Biochemist: The target is the resolvase/invertase-type recombinase catalytic domain-containing protein from bacteria, with this sequence: MGKSKSYKPNQTRCIVYASGISAESSANRIEQYAYEHDMAVIDTVIGNGSGIGELEYYLNNDSIEAILLRSVNDISTDKKEVQRVIELALKHGISVNCEEMGFEPVTVNFEDDV

The starting binder is an antibody Fv: VH: DVQLQESGPSLVKPSQTLSLTCSVTGDSVTRGHWSWIRKFPGNRLEYMGYVNSKGDAGYNPSLKSRISITRDTSKNQYYLDLNSVTTEDTATYYCANLAKGYWGQGTLVTVSA VL: DIVLTQSPATLSVTPGNSVSLSCRASQSVGNLLHWYQQKSHESPRLLIKFATRSESGIPSRFSGSGSGTDFTLSINSVETEDFGMYFCQQGYGSIATFGGGTKLEIK

Here is the predicted structure of the unmutated complex.
Amino acid sequence: MGKSKSYKPNQTRCIVYASGISAESSANRIEQYAYEHDMAVIDTVIGNGSGIGELEYYLNNDSIEAILLRSVNDISTDKKEVQRVIELALKHGISVNCEEMGFEPVTVNFEDDV
Amino acid sequence: DVQLQESGPSLVKPSQTLSLTCSVTGDSVTRGHWSWIRKFPGNRLEYMGYVNSKGDAGYNPSLKSRISITRDTSKNQYYLDLNSVTTEDTATYYCANLAKGYWGQGTLVTVSA
Amino acid sequence: DIVLTQSPATLSVTPGNSVSLSCRASQSVGNLLHWYQQKSHESPRLLIKFATRSESGIPSRFSGSGSGTDFTLSINSVETEDFGMYFCQQGYGSIATFGGGTKLEIK
Repeated sequence: MGKSKSYKPNQTRCIVYASGISAESSANRIEQYAYEHDMAVIDTVIGNGSGIGELEYYLNNDSIEAILLRSVNDISTDKKEVQRVIELALKHGISVNCEEMGFEPVTVNFEDDV
Repeated sequence: DVQLQESGPSLVKPSQTLSLTCSVTGDSVTRGHWSWIRKFPGNRLEYMGYVNSKGDAGYNPSLKSRISITRDTSKNQYYLDLNSVTTEDTATYYCANLAKGYWGQGTLVTVSA
Repeated sequence: DIVLTQSPATLSVTPGNSVSLSCRASQSVGNLLHWYQQKSHESPRLLIKFATRSESGIPSRFSGSGSGTDFTLSINSVETEDFGMYFCQQGYGSIATFGGGTKLEIK
């Protein structure tokens, strides 16, 4: 019998993205936020190495409604790459939500350090 | 729970169009990357194509001239049309959403005169 | 088009022994390589995602390794319920592809 994974109807599905030395602690904190807000974390992606590719996999497959992360700067040290990933998410109708901004969605035209 | 169920004919004559329906319950076809995959008698799997959340489709190049994948958001269904079938199209057809981990149970379609 | 070549095509094993299944990609897919099991009359079941990460509920005897173009699924101490087909699938391209499969059968 072909069975699919069980999720609650209308539950927001998200990816938690974390990177850097504090990746584990950031992931745990953000997963707790998702749990407290009744979100389904379909995967937690660690950006230390191959994480951008895993994130893009979920984006290109329209599998989620939100990305949760500490800061957009955790995506990459290259600001062009950060902007490309955010634009890809928005193209698919997927919000990017930063803990340091209270998990409010970011906009396409963010600027460095300001 | 999310369920995917294939429906359609089990027997199709050569040169006809194979038309299948995937009925989705527990999730919306407006959210995701909804695919058709088939398994041939020799146990080889072939990814056929998808329809995405915007209603855009993408197809395996080997099928591109013969395949159409569409959806009906009001019925929460998506569809496979495979034109000009031959006996080589005999296979078990699955609807699936790979990134979410959904698979239907599969439906055997035999193409025979 | 990304071709996945699985070997061997058939692998005969006595339960209790360990096996390794190979998947080779025609171009780098990074770690975007997934492993499925399919038993007779069942739909495919995801075992390993992103080359090495076990899906929830998968027995620990299954493990994956590799990156880029060369990938391995290992089954330690094969059990009778493990017999069936095993497929790799790349998630790098917008159009997925599957390997030709390895049939695991009782020796």

Where do they meet?

Structural biologist: The site takes in helix residues Glu54, Tyr57, Tyr58 and Asn61, strand residues Arg13, Asp43 and Glu65, and loop residues such as Pro9, Ile42, Asp62 and Ser63. Those are the target's; antibody residues carry VH or VL, numbered sequentially along each chain. Every structure and change in binding here is computed, not measured. Each variant is compared with the parent sequence, the best design up to that point.

Biochemist: What happens with VH Asp27 to Gln, VH Arg31 to Asp and VH Ser53 to Lys together?

Structural biologist: Predicted affinity falls sharply, and no reliable complex emerges. In the parent, VH Asp27 forms a salt bridge with Arg13, VH Arg31 forms one with Glu65, and VH Ser53 hydrogen-bonds to Asp62. Neutralizing one charge and reversing another plausibly breaks that pairing, though the mutations cannot be judged separately.

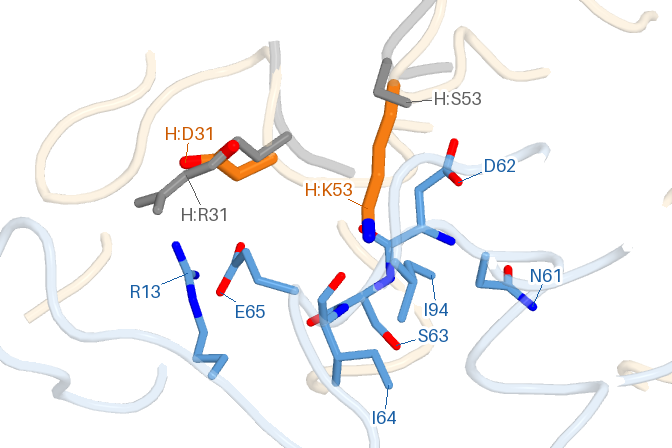
VH Ser53 to Lys and VH Arg31 to Asp are overlaid on the parent pose near Arg13, Asp62 and Glu65, with old side chains gray, new ones orange and target residues blue. Dashes in these pictures mark polar contacts in a single prediction; the discussion ignores those that don't recur across predictions.

Biochemist: How about VL Phe50 to Leu?

Structural biologist: It is predicted to be severely damaging. The CDR-L2 ring rests against Glu54, Tyr57 and Tyr58 on the helix. The variant's placement is uncertain, but leucine probably offers too little flat surface for those tyrosines.

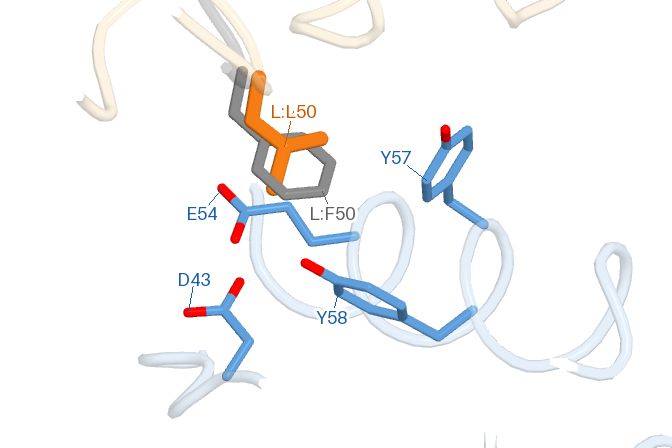
VL Phe50 to Leu is overlaid on the parent pose beside Glu54, Tyr57 and Tyr58.

Biochemist: And VL Phe50 to Met?

Structural biologist: That too is a large predicted loss, with no dependable binding arrangement. Methionine is greasy and flexible, so the two results suggest that this helix patch needs the shape of an aromatic ring as well as hydrophobicity.

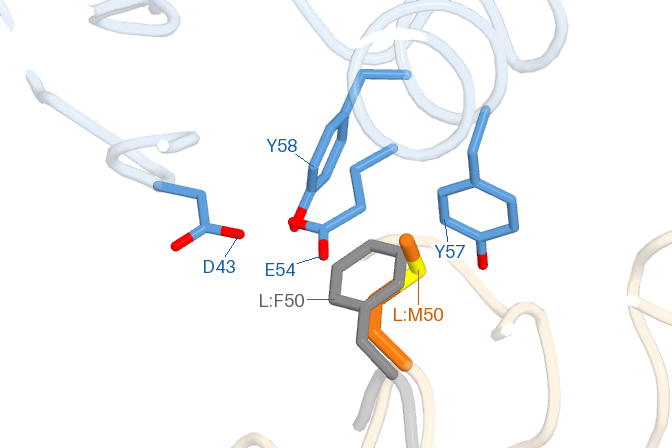
VL Phe50 to Met is overlaid on the parent pose near Glu54, Tyr57 and Tyr58.

Biochemist: What does VH Ser53 to Tyr do?

Structural biologist: It is expected to hurt badly. The small CDR-H2 serine lies against Asp62 and hydrogen-bonds to it. Tyrosine holds its hydroxyl much farther out and may crowd the spot, although its contacts cannot be established.

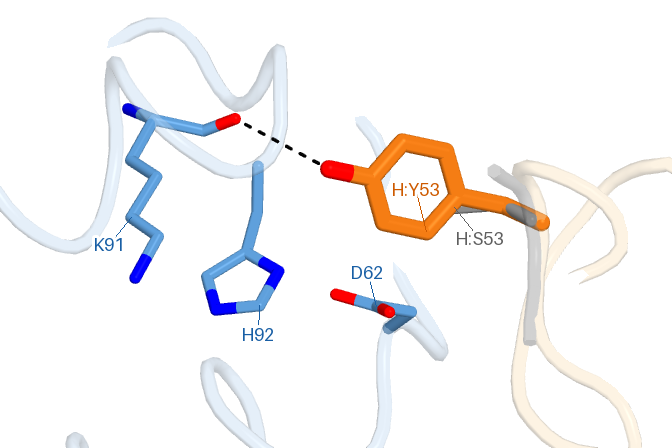
VH Ser53 to Tyr is shown with Asp62, Lys91 and His92.

Biochemist: What about VH Ala99 to Trp, in CDR-H3?

Structural biologist: Predicted affinity falls steeply. The alanine's methyl group nestles against Tyr57 and Asn61. The variant has no trustworthy placement, and I infer that there is too little room for an indole.

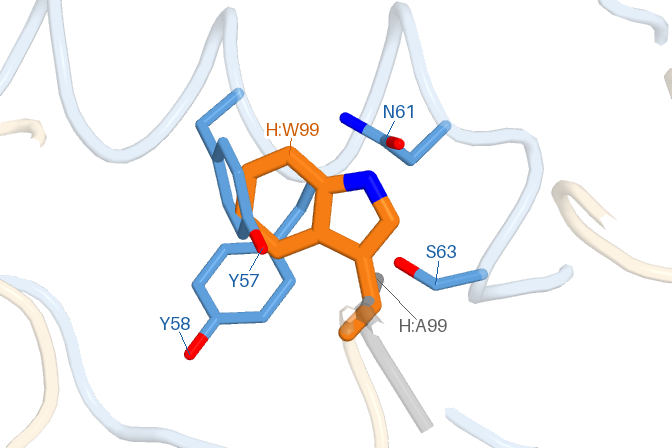
VH Ala99 to Trp is overlaid on the parent pose among Tyr57, Tyr58, Asn61 and Ser63.

Biochemist: Suppose we combine VH Tyr102 to Lys, VL Asn31 to Val and VL Phe50 to Met.

Structural biologist: The set is predicted to be very harmful, leaving the complex uncertain. VH Tyr102 ordinarily touches Ser4, and VL Asn31 hydrogen-bonds to the target's Ser50 and Glu54, which valine's side chain cannot do. The methionine alone already gives a large predicted loss, so we learn little about the other two.

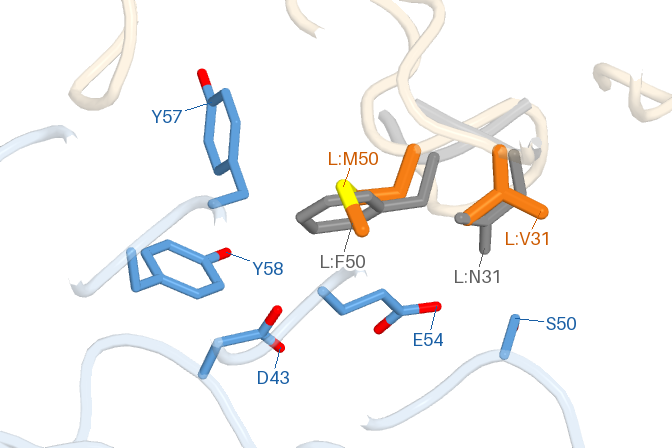
VL Phe50 to Met and VL Asn31 to Val are overlaid on the parent pose near Ser50, Glu54, Tyr57 and Tyr58.

Biochemist: And VH Ser53 to Leu with VH Tyr102 to Arg and VL Arg53 to Asn?

Structural biologist: The result is a heavy predicted loss, without a credible docking arrangement. VL Arg53 normally forms salt bridges with Asp43 and Glu54 and hydrogen-bonds to the Thr44 backbone, whereas asparagine is short and neutral. Leucine also removes the hydroxyl serving Asp62, and the ring beside Ser4 goes. Any of these could contribute.

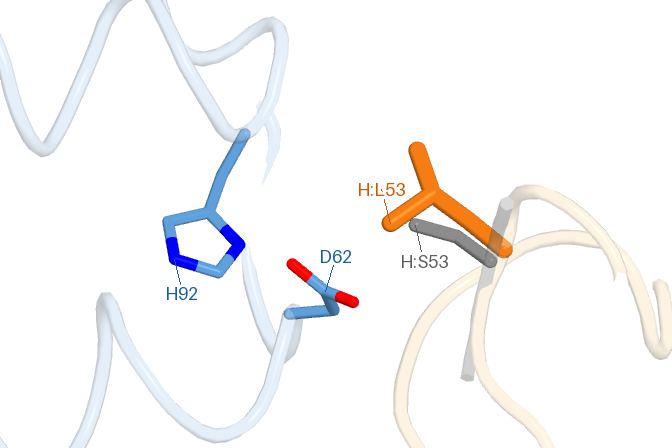
VH Ser53 to Leu is overlaid on the parent pose with Asp62 and His92.

Biochemist: How do VH Gly32 to Glu, VL Asn31 to Ser and VL Leu32 to Phe fare?

Structural biologist: Together they are expected to hurt greatly, and the binding geometry is unresolved. VH Gly32 shares a backbone hydrogen bond with Asp62, so glutamate might bring bulk and repulsion there. Serine may fall short of VL Asn31's partners, while phenylalanine enlarges a residue that only grazes Gly53 and Tyr57.

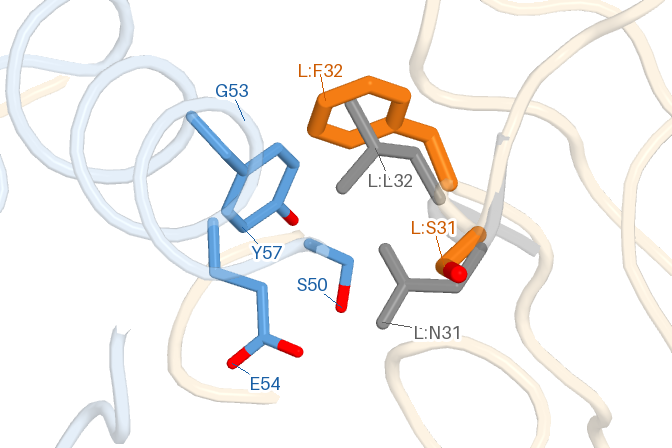
VL Leu32 to Phe and VL Asn31 to Ser are overlaid on the parent pose near Ser50, Gly53, Glu54 and Tyr57.

Biochemist: What of VH Gly26 to Phe?

Structural biologist: It is predicted to be advantageous and joins the parent sequence. This CDR-H1 glycine has no lasting target contact, whereas phenylalanine lies against Pro9, and aromatic rings pair well with proline. VH Arg31 also leaves the like-charged Arg13, gaining a salt bridge to Asp62 and a hydrogen bond to the Ile64 backbone, while VH Ser53 loses its packing with Asp62. The benefit may therefore extend beyond the ring.

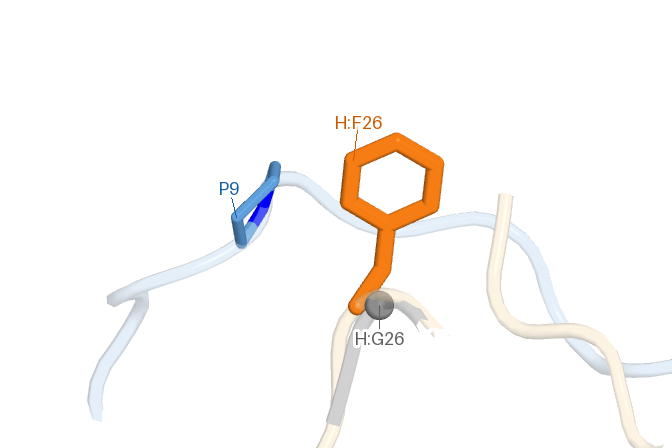
VH Gly26 to Phe is shown with Pro9.

Biochemist: On that background, what about VH Arg31 to Lys?

Structural biologist: Predicted affinity rises, so lysine is carried forward. Like arginine, it lies against Asp62 and Glu65, pairs with Asp62's charge and hydrogen-bonds to the Ile64 backbone. It gives up the Glu65 salt bridge and a hydrogen bond to the His92 backbone, so the contacts do not explain the improvement.

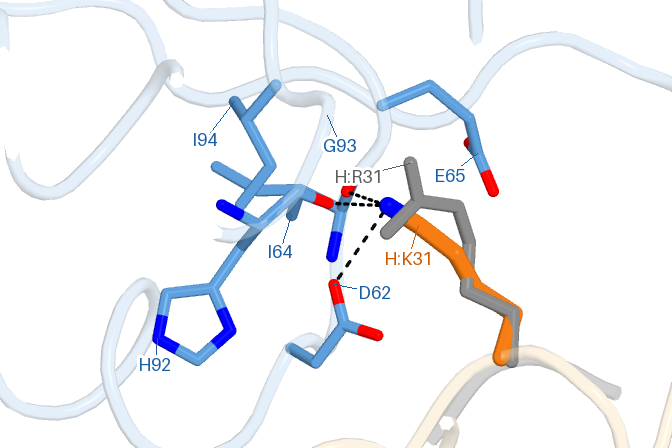
VH Arg31 to Lys is shown with Asp62, Ile64, Glu65 and His92.

Biochemist: Then VH Phe26 to Asn, VH Gly32 to Ile and VL Leu32 to Phe?

Structural biologist: They are predicted to be highly damaging, with no convincing complex. The ring against Pro9 disappears, a branched side chain arrives where the backbone meets Asp62, and VL Leu32, now resting on Tyr57, grows. Crowding is plausible, but both variants that replace VH Gly32 also enlarge VL Leu32, so the cause stays open.

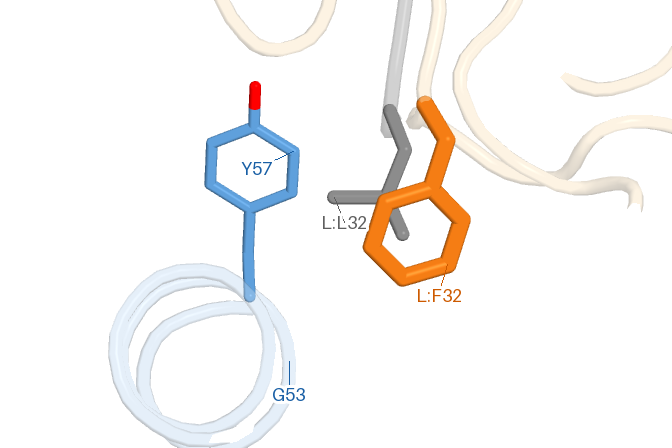
VL Leu32 to Phe is overlaid on the parent pose beside Gly53 and Tyr57.

Biochemist: What does VH Lys100 to Leu bring?

Structural biologist: It is predicted to be tolerated, leaving things about level, and the parent stays. Lysine touches Ser63, while leucine settles against Ile42 and Arg13, whose long stem can suit a hydrophobic neighbor. Meanwhile VH Lys31 trades its Asp62 and Ile64 contacts for a Glu65 salt bridge, and VH Ser53 closes on Asp62. These exchanges may cancel out.

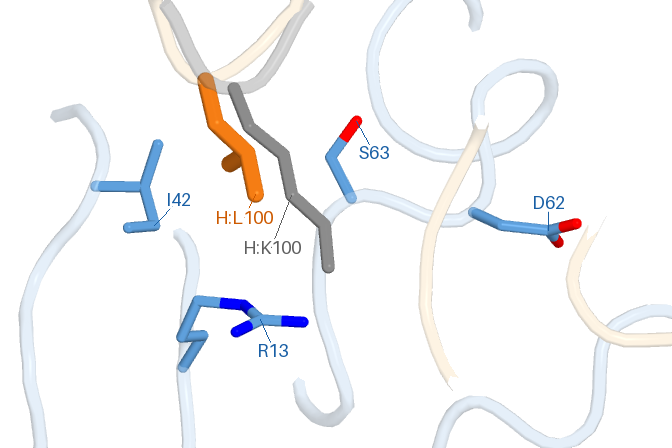
VH Lys100 to Leu is shown with Arg13, Ile42, Asp62 and Ser63.

Biochemist: And VH Leu98 to Pro?

Structural biologist: That is a predicted loss, though less severe than the earlier ones. Leucine just brushes Tyr57, and proline makes no consistent contact. VH His33 gains hydrogen bonds to the Asn60 and Asn61 backbones, so the contacts explain little. Proline may constrain CDR-H3 unfavorably.

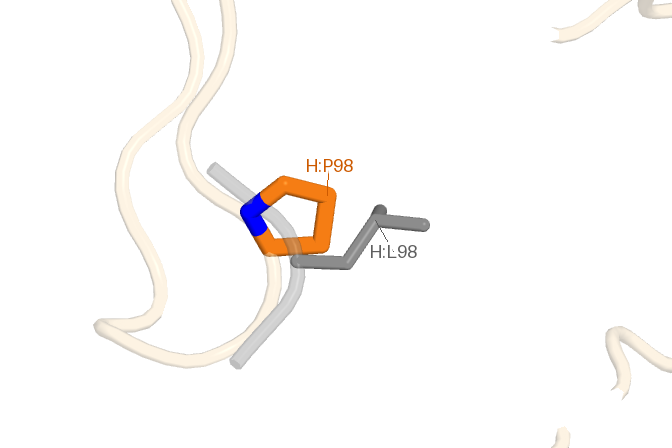
VH Leu98 to Pro is shown with no target residue close enough to draw.

Biochemist: How does VH Ala99 to Ser compare?

Structural biologist: It is predicted to be harmless but no better, so alanine stays. Serine keeps the fit against Tyr57 and Asn61 and adds a hydrogen bond to Ser63, while VH Asp1 and VH Tyr102 lose their packing with Ser6 and Ser4. Alongside tryptophan, this suggests that small size matters more than polarity here.

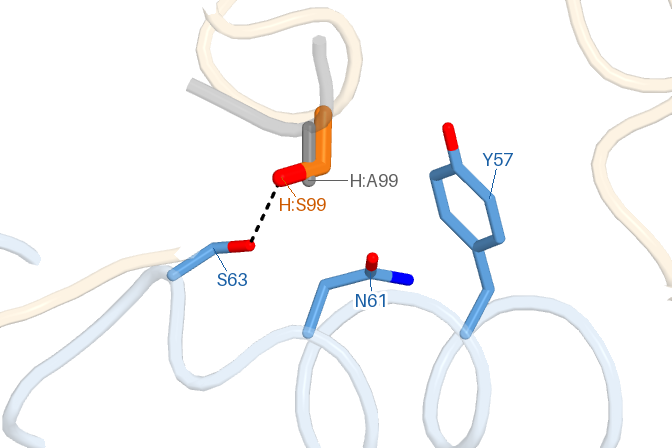
VH Ala99 to Ser is shown with Tyr57, Asn61 and Ser63.

Biochemist: What happens with VL Arg53 to Tyr?

Structural biologist: Predicted affinity falls dramatically, and the antibody cannot be placed with confidence. Arginine links Asp43, Glu54 and the Thr44 backbone. A neutral ring cannot reproduce those salt bridges, which likely explains the result.

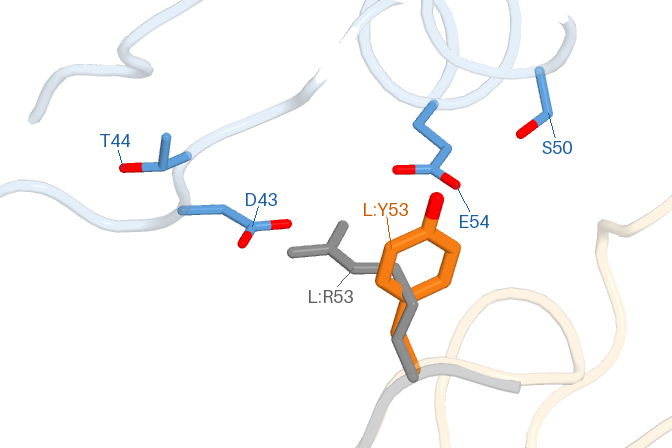
VL Arg53 to Tyr is overlaid on the parent pose near Asp43, Thr44 and Glu54.

Biochemist: And VH Asp27 to His, VL Asn31 to Lys and VL Arg53 to Lys?

Structural biologist: This combination is expected to hurt severely, and its contacts are uncertain. It removes the acid paired with Arg13 and the amide hydrogen-bonded to Glu54. Lysine at VL 53 keeps the charge but lacks arginine's broad hydrogen-bonding head. Whether it would suffice alone is unknown.

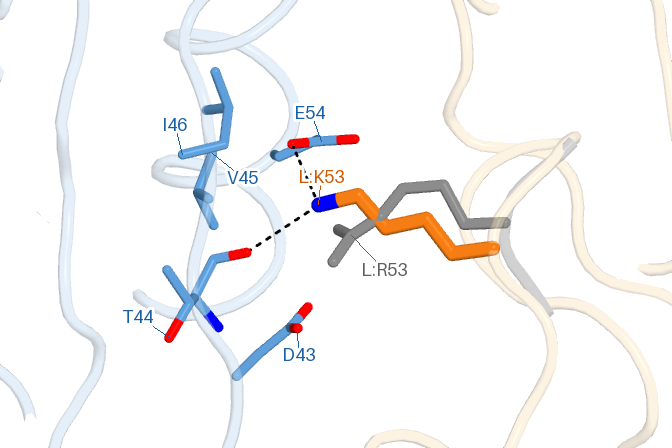
VL Arg53 to Lys is shown with Asp43, Thr44 and Glu54.

Biochemist: What about VH Phe26 to Tyr, VH Asp27 to Phe and VL Arg53 to Glu?

Structural biologist: A large predicted loss follows, with no reliable structure. Tyrosine retains a ring for Pro9, but Arg13 loses its acidic partner, and glutamate would face Asp43 and Glu54. Repulsion is a reasonable suspect, though it is not isolated.

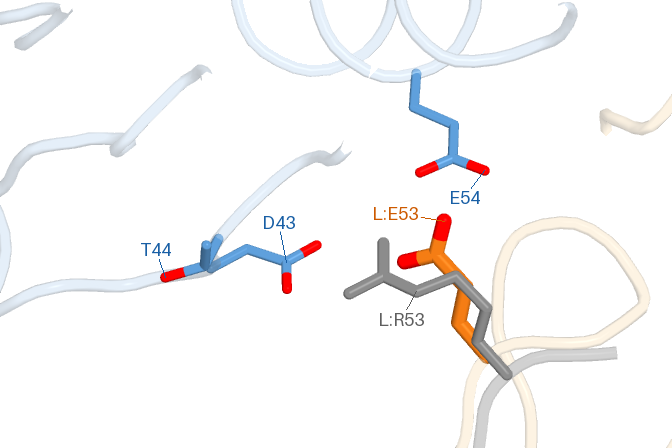
VL Arg53 to Glu is overlaid on the parent pose beside Asp43, Thr44 and Glu54.

Biochemist: How about VH Lys31 to Arg, VH Lys100 to Leu and VL His34 to Met?

Structural biologist: The set is predicted to be helpful and becomes the parent sequence. Methionine rests against Tyr57, which histidine only skims, and leucine extends the Ser63 contact to Arg13 and Ile42. Arginine exchanges lysine's Asp62 and Ile64 contacts for a Glu65 salt bridge and a hydrogen bond to the Gln11 backbone, despite nearing Arg13.

The pose also shifts. VH Ser53 draws closer to Asp62, while VH Asp1, VH Tyr102 and VL Leu32 lose their packing with Ser6, Ser4 and Tyr57. Better hydrophobic contact may contribute, but leucine alone is neutral and lysine is favored over arginine earlier, so no single mutation earns the credit.

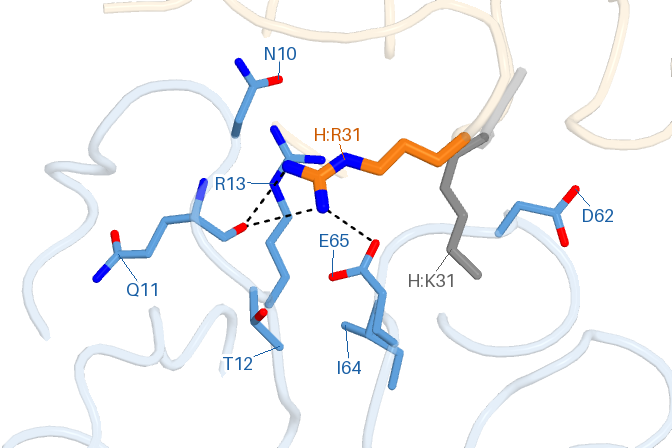
VH Lys31 to Arg is shown with Gln11, Arg13, Asp62, Ile64 and Glu65.

Biochemist: Which design is best overall?

Structural biologist: The one just described: VH: DVQLQESGPSLVKPSQTLSLTCSVTFDSVTRGHWSWIRKFPGNRLEYMGYVNSKGDAGYNPSLKSRISITRDTSKNQYYLDLNSVTTEDTATYYCANLALGYWGQGTLVTVSA VL: DIVLTQSPATLSVTPGNSVSLSCRASQSVGNLLMWYQQKSHESPRLLIKFATRSESGIPSRFSGSGSGTDFTLSINSVETEDFGMYFCQQGYGSIATFGGGTKLEIK

It differs from the start by VH Gly26 to Phe, VH Lys100 to Leu and VL His34 to Met. Its predicted binding is far better, and its interface is modelled with confidence.

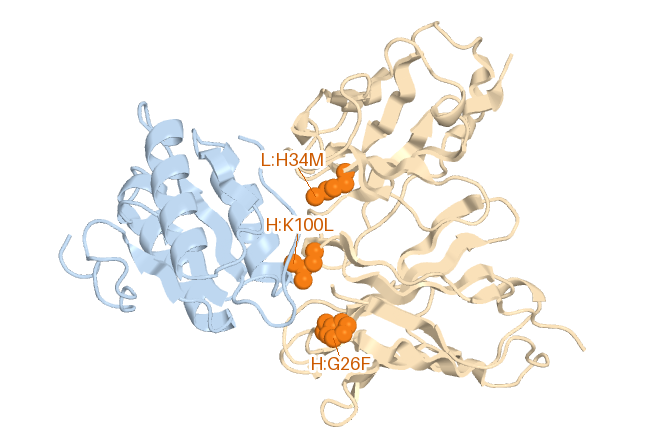
The whole final complex shows the target in pale blue, the binder in pale orange and side chains that differ from the start as orange spheres.

Biochemist: So what does this target want from a binder?

Structural biologist: The predictions favor an aromatic ring at VL 50 against Tyr57 and Tyr58, arginine at VL 53 between Asp43 and Glu54, and phenylalanine at VH 26 on Pro9. They favor small residues at VH 99, by Tyr57 and Asn61, and at VH 53, where serine bonds to Asp62. A positive side chain at VH 31 suits Asp62 and Glu65, with the choice of lysine or arginine apparently depending on context.

VH Leu100 and VL Met34 supply hydrophobic contacts, though their predicted benefit appears only in combination. VH Asp27 opposite Arg13, VH Gly32 by Asp62 and VL Asn31 by Glu54 seem worth keeping, but none is changed alone. The predictions argue against bulk at the small positions, proline at VH 98, leucine or methionine in place of the VL 50 ring, and giving up the positive charge that faces Asp43 and Glu54.